Target, a lipocalin-like protein from Prolixibacter: MTGRTILLGLLLFIAAQPGCKKNDDLPPEKQILGVWVSTSTEDILDFTDEDTFYKSNKNIHEPYRYQLEKDSIEIQYVGESFIAVPPTKHKYTISGSRLTIDFASKHCFGFPTELLTFVKR

Starting design, a 90-residue minibinder: SERERLIEEAEKILIWYMAVAILGKEPGEITPKELRKAAKKARKLLKEIKKDKEYRKEFKKIIAEAKEATEAAEKMFEAVKPLVEEARKQ

A model of the two together, with the target as the first chain:
Amino acid sequence: MTGRTILLGLLLFIAAQPGCKKNDDLPPEKQILGVWVSTSTEDILDFTDEDTFYKSNKNIHEPYRYQLEKDSIEIQYVGESFIAVPPTKHKYTISGSRLTIDFASKHCFGFPTELLTFVKR
Amino acid sequence: SERERLIEEAEKILIWYMAVAILGKEPGEITPKELRKAAKKARKLLKEIKKDKEYRKEFKKIIAEAKEATEAAEKMFEAVKPLVEEARKQ
């Protein structure tokens, strides 16, 4: 009489945590929104909407326009209205709380020429 | 008009190229404050360049042949590069 209930109870509760990754299933355009902190510089990127992010650190707060494509991000500095800084395209990856942007293969105004990694705040 | 918008955009891109050349720094090393200062110098220099009839004629030719503003700006920059180098030495 004793074994029937215990056996069934033990089999039912394999705690595979449900995927609690908050943003992993979202399209990149939604995943990128919010605040990202550089792992190698003092820079913070704040993606405030679908076409604008702000780069800040202790001394600056500068606007950029961006456009996501499948495997690349187009970025343009827009902090001065009488200058047009040409936009540049960079390979990027976004997964979970990690964003990488390849500034090493092409110069982008305001960014060092390196592969940069950012972590979601 | 379409041509007037092309000219406007090409000149903004040209000011960017001239400012970078005046500073003599990689774009990633330039601060927004440095860019603002150099761009003001570049804008002033471009205004003086455009007083010269031969440069105005050359810019018109470049604009007429260009497919987009970036192409025009690159060619205009090559045309004024000696004057920008002279200004950098100041």
């Amino acid at each position: 009489m004793t074994g029937r209930t215990i056996l069934l109870g033990l089999l039912l509760f394999i705690a595979a945590q449900p995927g609690c990754k908050k943003n992993d299933d979202l399209p990149p355009e939604k995943q990128i929104l919010g605040v990202w902190v550089s792992t190698s510089t003092e820079d913070i990127l704040d993606f405030t909407d679908e076409d604008t992010f702000y780069k800040s650190n202790k001394n600056i707060h500068e606007p950029y326009r961006y456009q996501l494509e499948k495997d690349s991000i187009e970025i343009q500095y827009v902090g001065e209205s009488f200058i047009a800084v040409p936009p540049t395209k960079h390979k990027y990856t976004i997964s979970g709380s990690r964003l990488t942007i390849d500034f090493a293969s092409k110069h982008c105004f305001g960014f060092p020429t390196e592969l940069l990694t950012f972590v979601k705040r | 008009s379409e041509r007037e918008r092309l000219i406007e955009e090409a000149e903004k891109i040209l000011i960017w190229y001239m400012a970078v050349a005046i500073l003599g720094k990689e774009p990633g090393e330039i601060t927004p404050k440095e860019l603002r200062k150099a761009a003001k110098k570049a804008r002033k220099l471009l205004k003086e360049i455009k007083k010269d009839k031969e440069y105005r004629k050359e810019f018109k030719k470049i604009i007429a042949e260009a497919k987009e503003a970036t192409e025009a700006a690159e060619k205009m920059f090559e045309a004024v590069k000696p004057l920008v180098e002279e200004a950098r030495k100041q």

The site consisted mostly of two target loops, E80 to P86 and H107 to T113, beside strand residues including E62 and Y77. Binder K12 and W16 in helix 1 lay against the first loop, while E26 and I30, in the binder's connecting loop, met the second. Helix 2 contributed P32, L35, R36, A39 and R43. All structures and binding outcomes here came from computational prediction, not measurement.

## Step 1: I15L and E26D

For binding to the target, I15L with E26D was predicted to be beneficial. In helix 1, I15 had only grazed target F82 and I83, whereas leucine packed against F82. The shorter D26 lost the hydrogen bond to target H107. Better nonpolar packing may have outweighed that loss, and both replacements entered the working design.

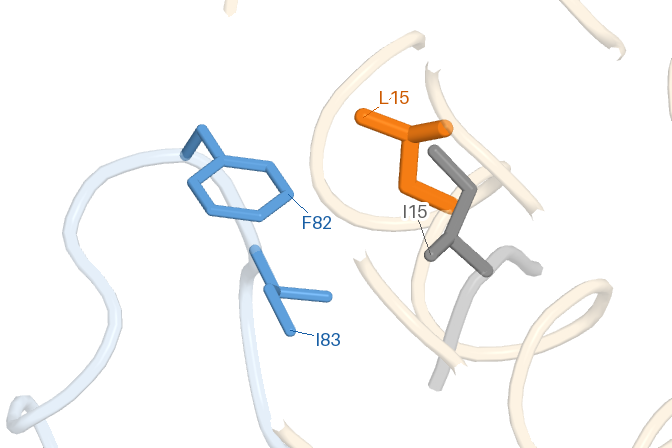
I15L beside target F82 and I83, with the old side chain gray, the new one orange and target residues blue. Throughout, dashed lines are the polar contacts of just the one model drawn; the discussion ignores those that don't recur across predictions.

## Step 2: A39L and R43E

Modeling suggested that, upon A39L and R43E, the binder lost affinity. A39 had fitted against target F82 and I83, but the larger leucine only brushed I83 and A84. E43 gave up arginine's packing on F82. The binder shifted, perhaps to accommodate the leucine, and its K12 lost the hydrogen bond to target S81. Neither replacement was kept.

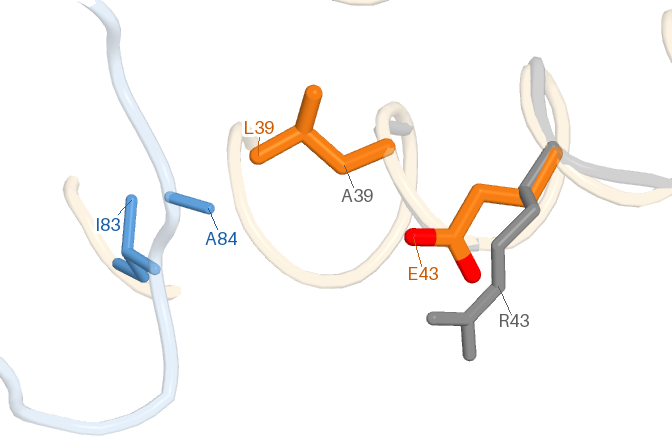
A39L and R43E near target I83 and A84, with the old binder laid onto the new pose.

## Step 3: K12N and W16Y

K12N with W16Y was predicted to render the binder less potent. K12 had hydrogen-bonded to the backbone of target S81, packed along F82 to A84, and made a backbone-to-backbone hydrogen bond with A84. The shorter asparagine scarcely reached I83 and A84, and the pose moved. Y16 retained tryptophan's partners, target I83, V85, P86 and F109, making position 12 the likelier cause. The pair was dropped.

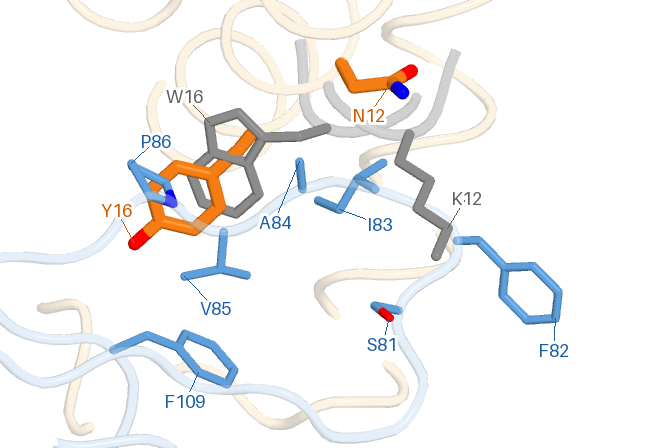
W16Y and K12N against target S81 to P86 and F109.

## Step 4: E9Q and R43K

E9Q with R43K was computed to be harmful to binding, and was discarded. Binder residue 9 still skimmed target A84, and residue 43 still rested on F82, so their own contacts did not explain the result. Elsewhere, contacts were exchanged, with binder R36 losing its salt bridge to target E62.

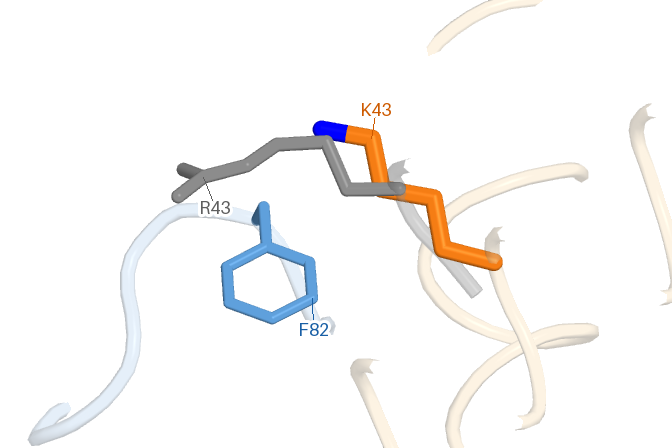
R43K beside target F82.

## Step 5: L35A and R36K

Upon L35A and R36K, the modeled affinity fell sharply. L35 had packed against target Y77 and F109, while alanine reached only F109. R36 had made salt bridges with target E62 and E80 and a hydrogen bond to Y77. Lysine, with fewer hydrogen-bond donors, held only E62. Either loss could have mattered, and the working design stood.

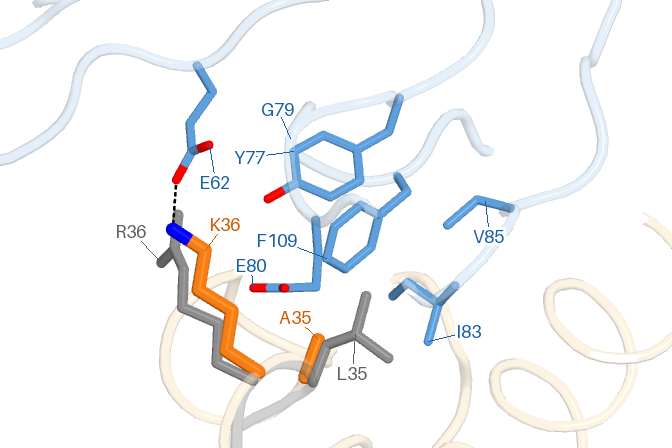
R36K and L35A among target residues including E62, Y77, E80 and F109.

## Step 6: K12F and P27L

K12F with P27L rendered the binder far less potent in the prediction. F12 kept the contacts with target A84 but lost F82 and I83, and its ring could not donate lysine's hydrogen bond to S81. In the binder's loop, L27 packed on target H107, which proline had hardly touched. That gain evidently did not compensate, and both were rejected.

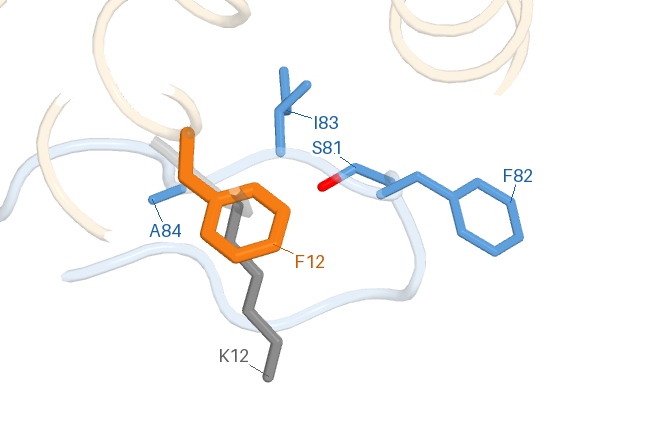
K12F beside target S81, F82, I83 and A84.

## Step 7: K12E and R43G

For binding to the target, K12E with R43G was predicted to be very harmful. E12 packed on target I83 and A84 but made neither of K12's hydrogen bonds, and a carboxylate is a poor partner for backbone carbonyls. G43 lost target F82 and may also have loosened helix 2. Neither was retained.

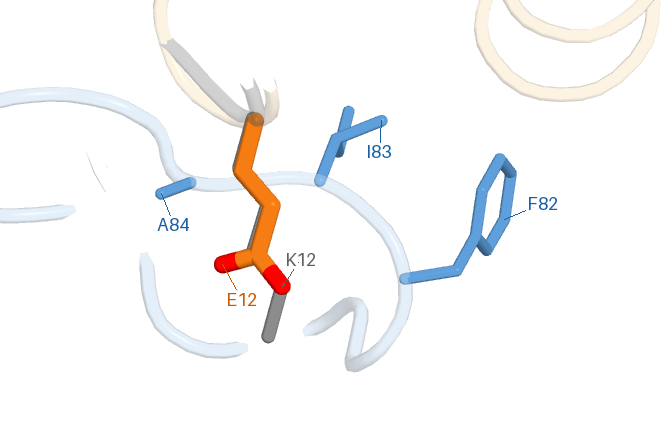
K12E near target F82, I83 and A84, with the old binder laid onto the new pose.

## Step 8: L35R and A39R

Modeling suggested that, upon L35R and A39R, the binder lost much of its affinity, and no reliable pose emerged. These helix 2 positions had faced target Y77, F109, F82 and I83. Two long, charged side chains probably could not fit against so hydrophobic a surface. Both were discarded.

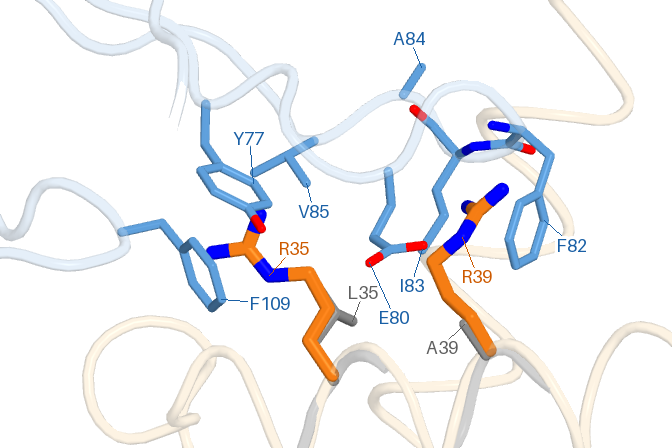
L35R and A39R, laid onto the earlier design's pose, near target residues including Y77, F82, I83 and F109.

## Step 9: I30R and T31L

I30R with T31L was expected to render the binder much less potent, and the model could not place it with confidence. I30 had packed on target F109, which T31 only grazed. Putting a charge at that nonpolar contact was a plausible cause, although T31L could have contributed. The working design was unchanged.

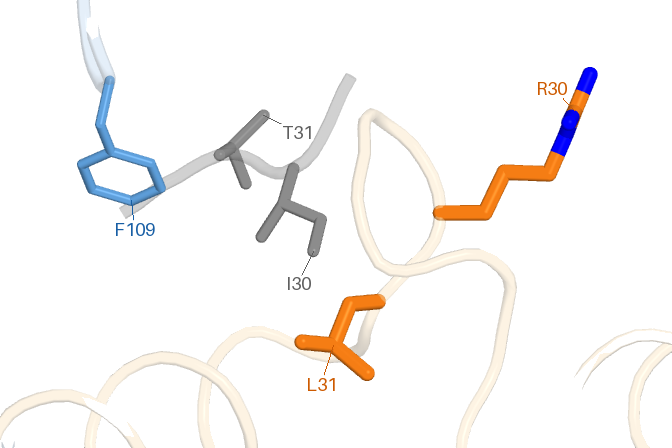
I30R and T31L near target F109, laid onto the earlier design's pose.

## Step 10: K12Y and I30R

K12Y with I30R was computed to be severely harmful to binding, again leaving the pose uncertain. A bulky ring replaced the flexible lysine along target S81 to A84, and arginine again displaced isoleucine from target F109. With two contact points altered, the blame could not be divided. Both were dropped.

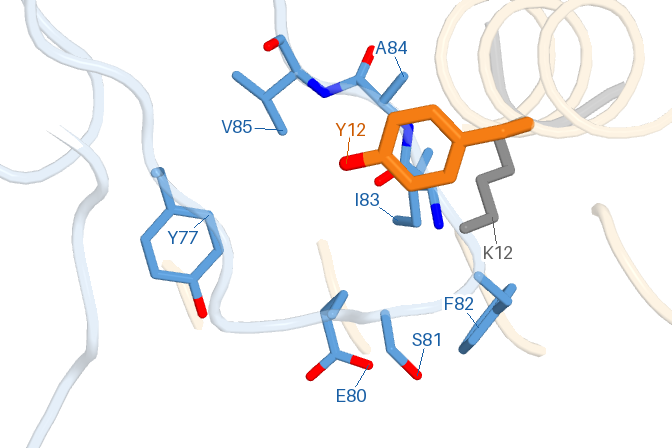
K12Y, laid onto the earlier design's pose, near target Y77 and E80 to V85.

## Step 11: L15A and R43K

Upon L15A and R43K, the binder lost predicted affinity. Alanine was too short to reproduce leucine's packing on target F82, while K43 kept its contact with that ring. The lost packing offered one explanation, but R43K had also accompanied the decline in step 4. Neither was kept.

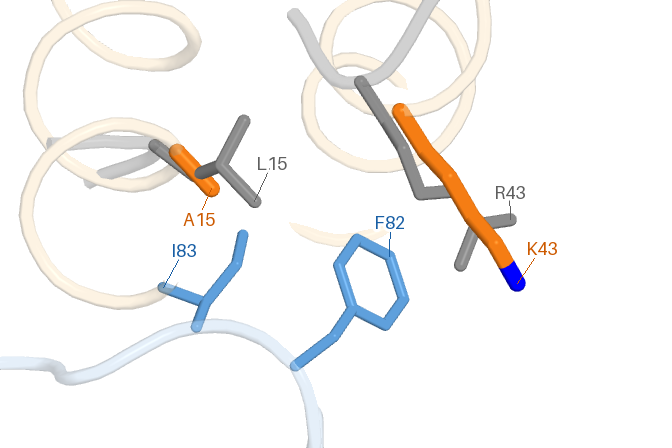
L15A and R43K beside target F82 and I83.

## Step 12: W16Y and P82D

W16Y with P82D was predicted to render the binder more potent. The smaller Y16 kept target V85 and P86 but released I83 and F109. Binder I13 now packed on target A84 and P86, and binder Y17 on P86, suggesting that helix 1 had settled against this loop. The gain came despite binder R36 losing target E62.

Binder position 82, in helix 4, had no steady target contact before or after, although removing proline may have helped that helix. Both replacements joined the working design, and the result pointed further toward K12N as the problem in step 3.

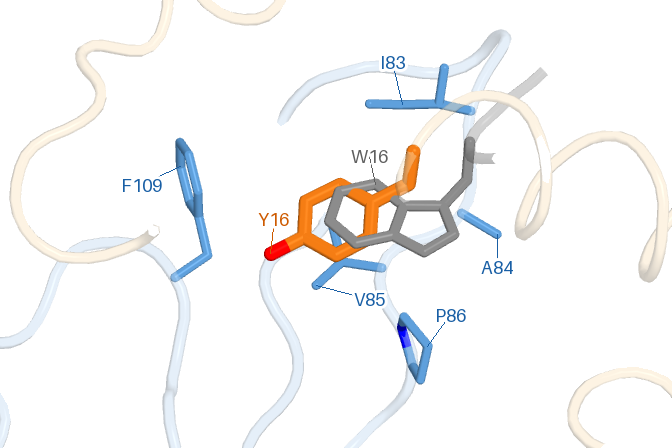
W16Y against target I83 to P86 and F109.

## Step 13: I13V and G28S

For binding to the target, I13V with G28S was predicted to be inconsequential. Valine, also branched and nonpolar, preserved isoleucine's packing on target A84 and P86. Binder residue 28 stayed at the interface's edge, although neighboring P27 lost its contacts with target H107 and G110. The pair was not adopted.

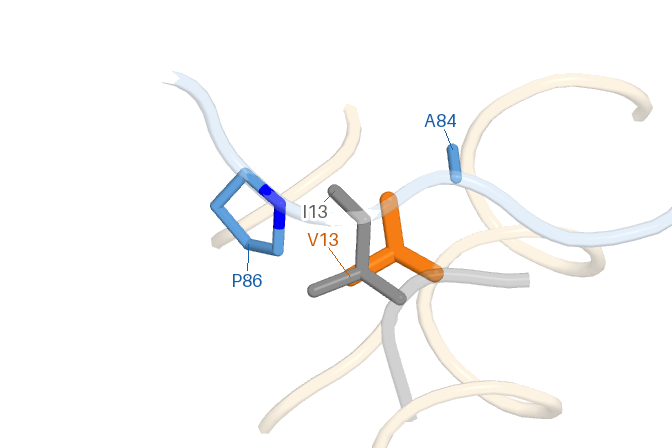
I13V beside target A84 and P86.

## Step 14: K12R and L35N

Modeling suggested that, upon K12R and L35N, affinity dropped steeply, with no dependable pose. Arginine preserved K12's charge but brought a broader tip to target S81. Asparagine put a polar amide where leucine had packed among target Y77, I83 and F109. Either could have disrupted the interface, and both were rejected.

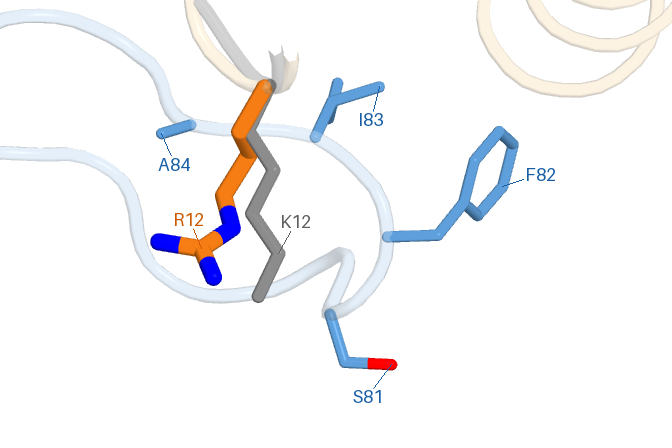
K12R near target S81 to A84, laid onto the earlier design's pose.

## Step 15: R43T and F77L

R43T with F77L rendered the binder more potent in the prediction. T43 only brushed target F82, so arginine's packing there appeared dispensable. Binder residue 77, in helix 4, made no steady target contact either way. Elsewhere, binder Y16 regained target I83 and binder D26 hydrogen-bonded to target H107. Any benefit was probably indirect, and both replacements were carried forward.

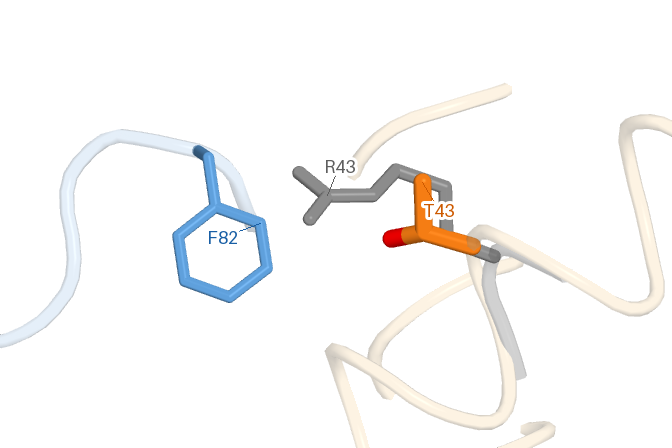
R43T beside target F82.

## Step 16: P27L and L35M

For binding to the target, P27L with L35M was predicted to be harmful. L27 kept proline's contacts with target H107 and G110 and added F109. M35 held target I83 and F109 but lost Y77, and binder L15 lost I83. Leucine's branched shape may have fitted better at 35, or the loop may have needed proline's rigidity. Neither was kept.

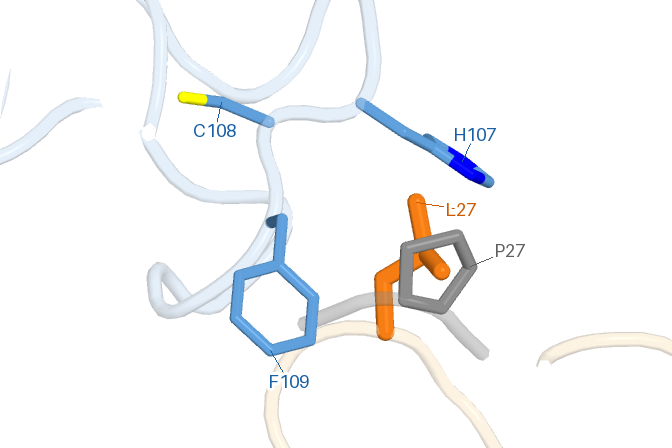
P27L beside target H107, C108 and F109.

## The final design

The best design came from step 15 and carried I15L, W16Y, E26D, R43T, F77L and P82D. Its predicted binding was far better than the start's, with a confidently modeled interface.

Final sequence: SERERLIEEAEKILLYYMAVAILGKDPGEITPKELRKAAKKATKLLKEIKKDKEYRKEFKKIIAEAKEATEAAEKMLEAVKDLVEEARKQ

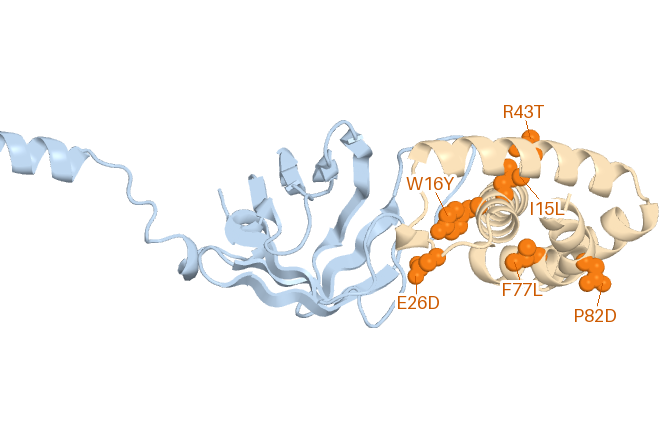
The final complex, with the target pale blue, the binder pale orange and side chains that differ from the start as orange spheres.

## What the target wanted

Because replacements came in pairs, these preferences remained inferences. The predictions favored lysine at binder position 12, stretched along target F82 to A84 and hydrogen-bonded to the S81 backbone. They also favored nonpolar cover for target I83 to P86, from isoleucine or valine at 13, leucine at 15, and tyrosines at 16 and 17. In the binder's loop, D26 and P27 met target H107, and I30 covered F109. Helix 2 fared best with L35 among target Y77, I83 and F109, R36 paired with target E80, and a small A39 against target F82, while position 43 did not need a long, charged side chain.

The predictions argued against replacing binder K12 or L35, even conservatively, against enlarging A39, and against bringing charge to the hydrophobic contacts at 30, 35 and 39.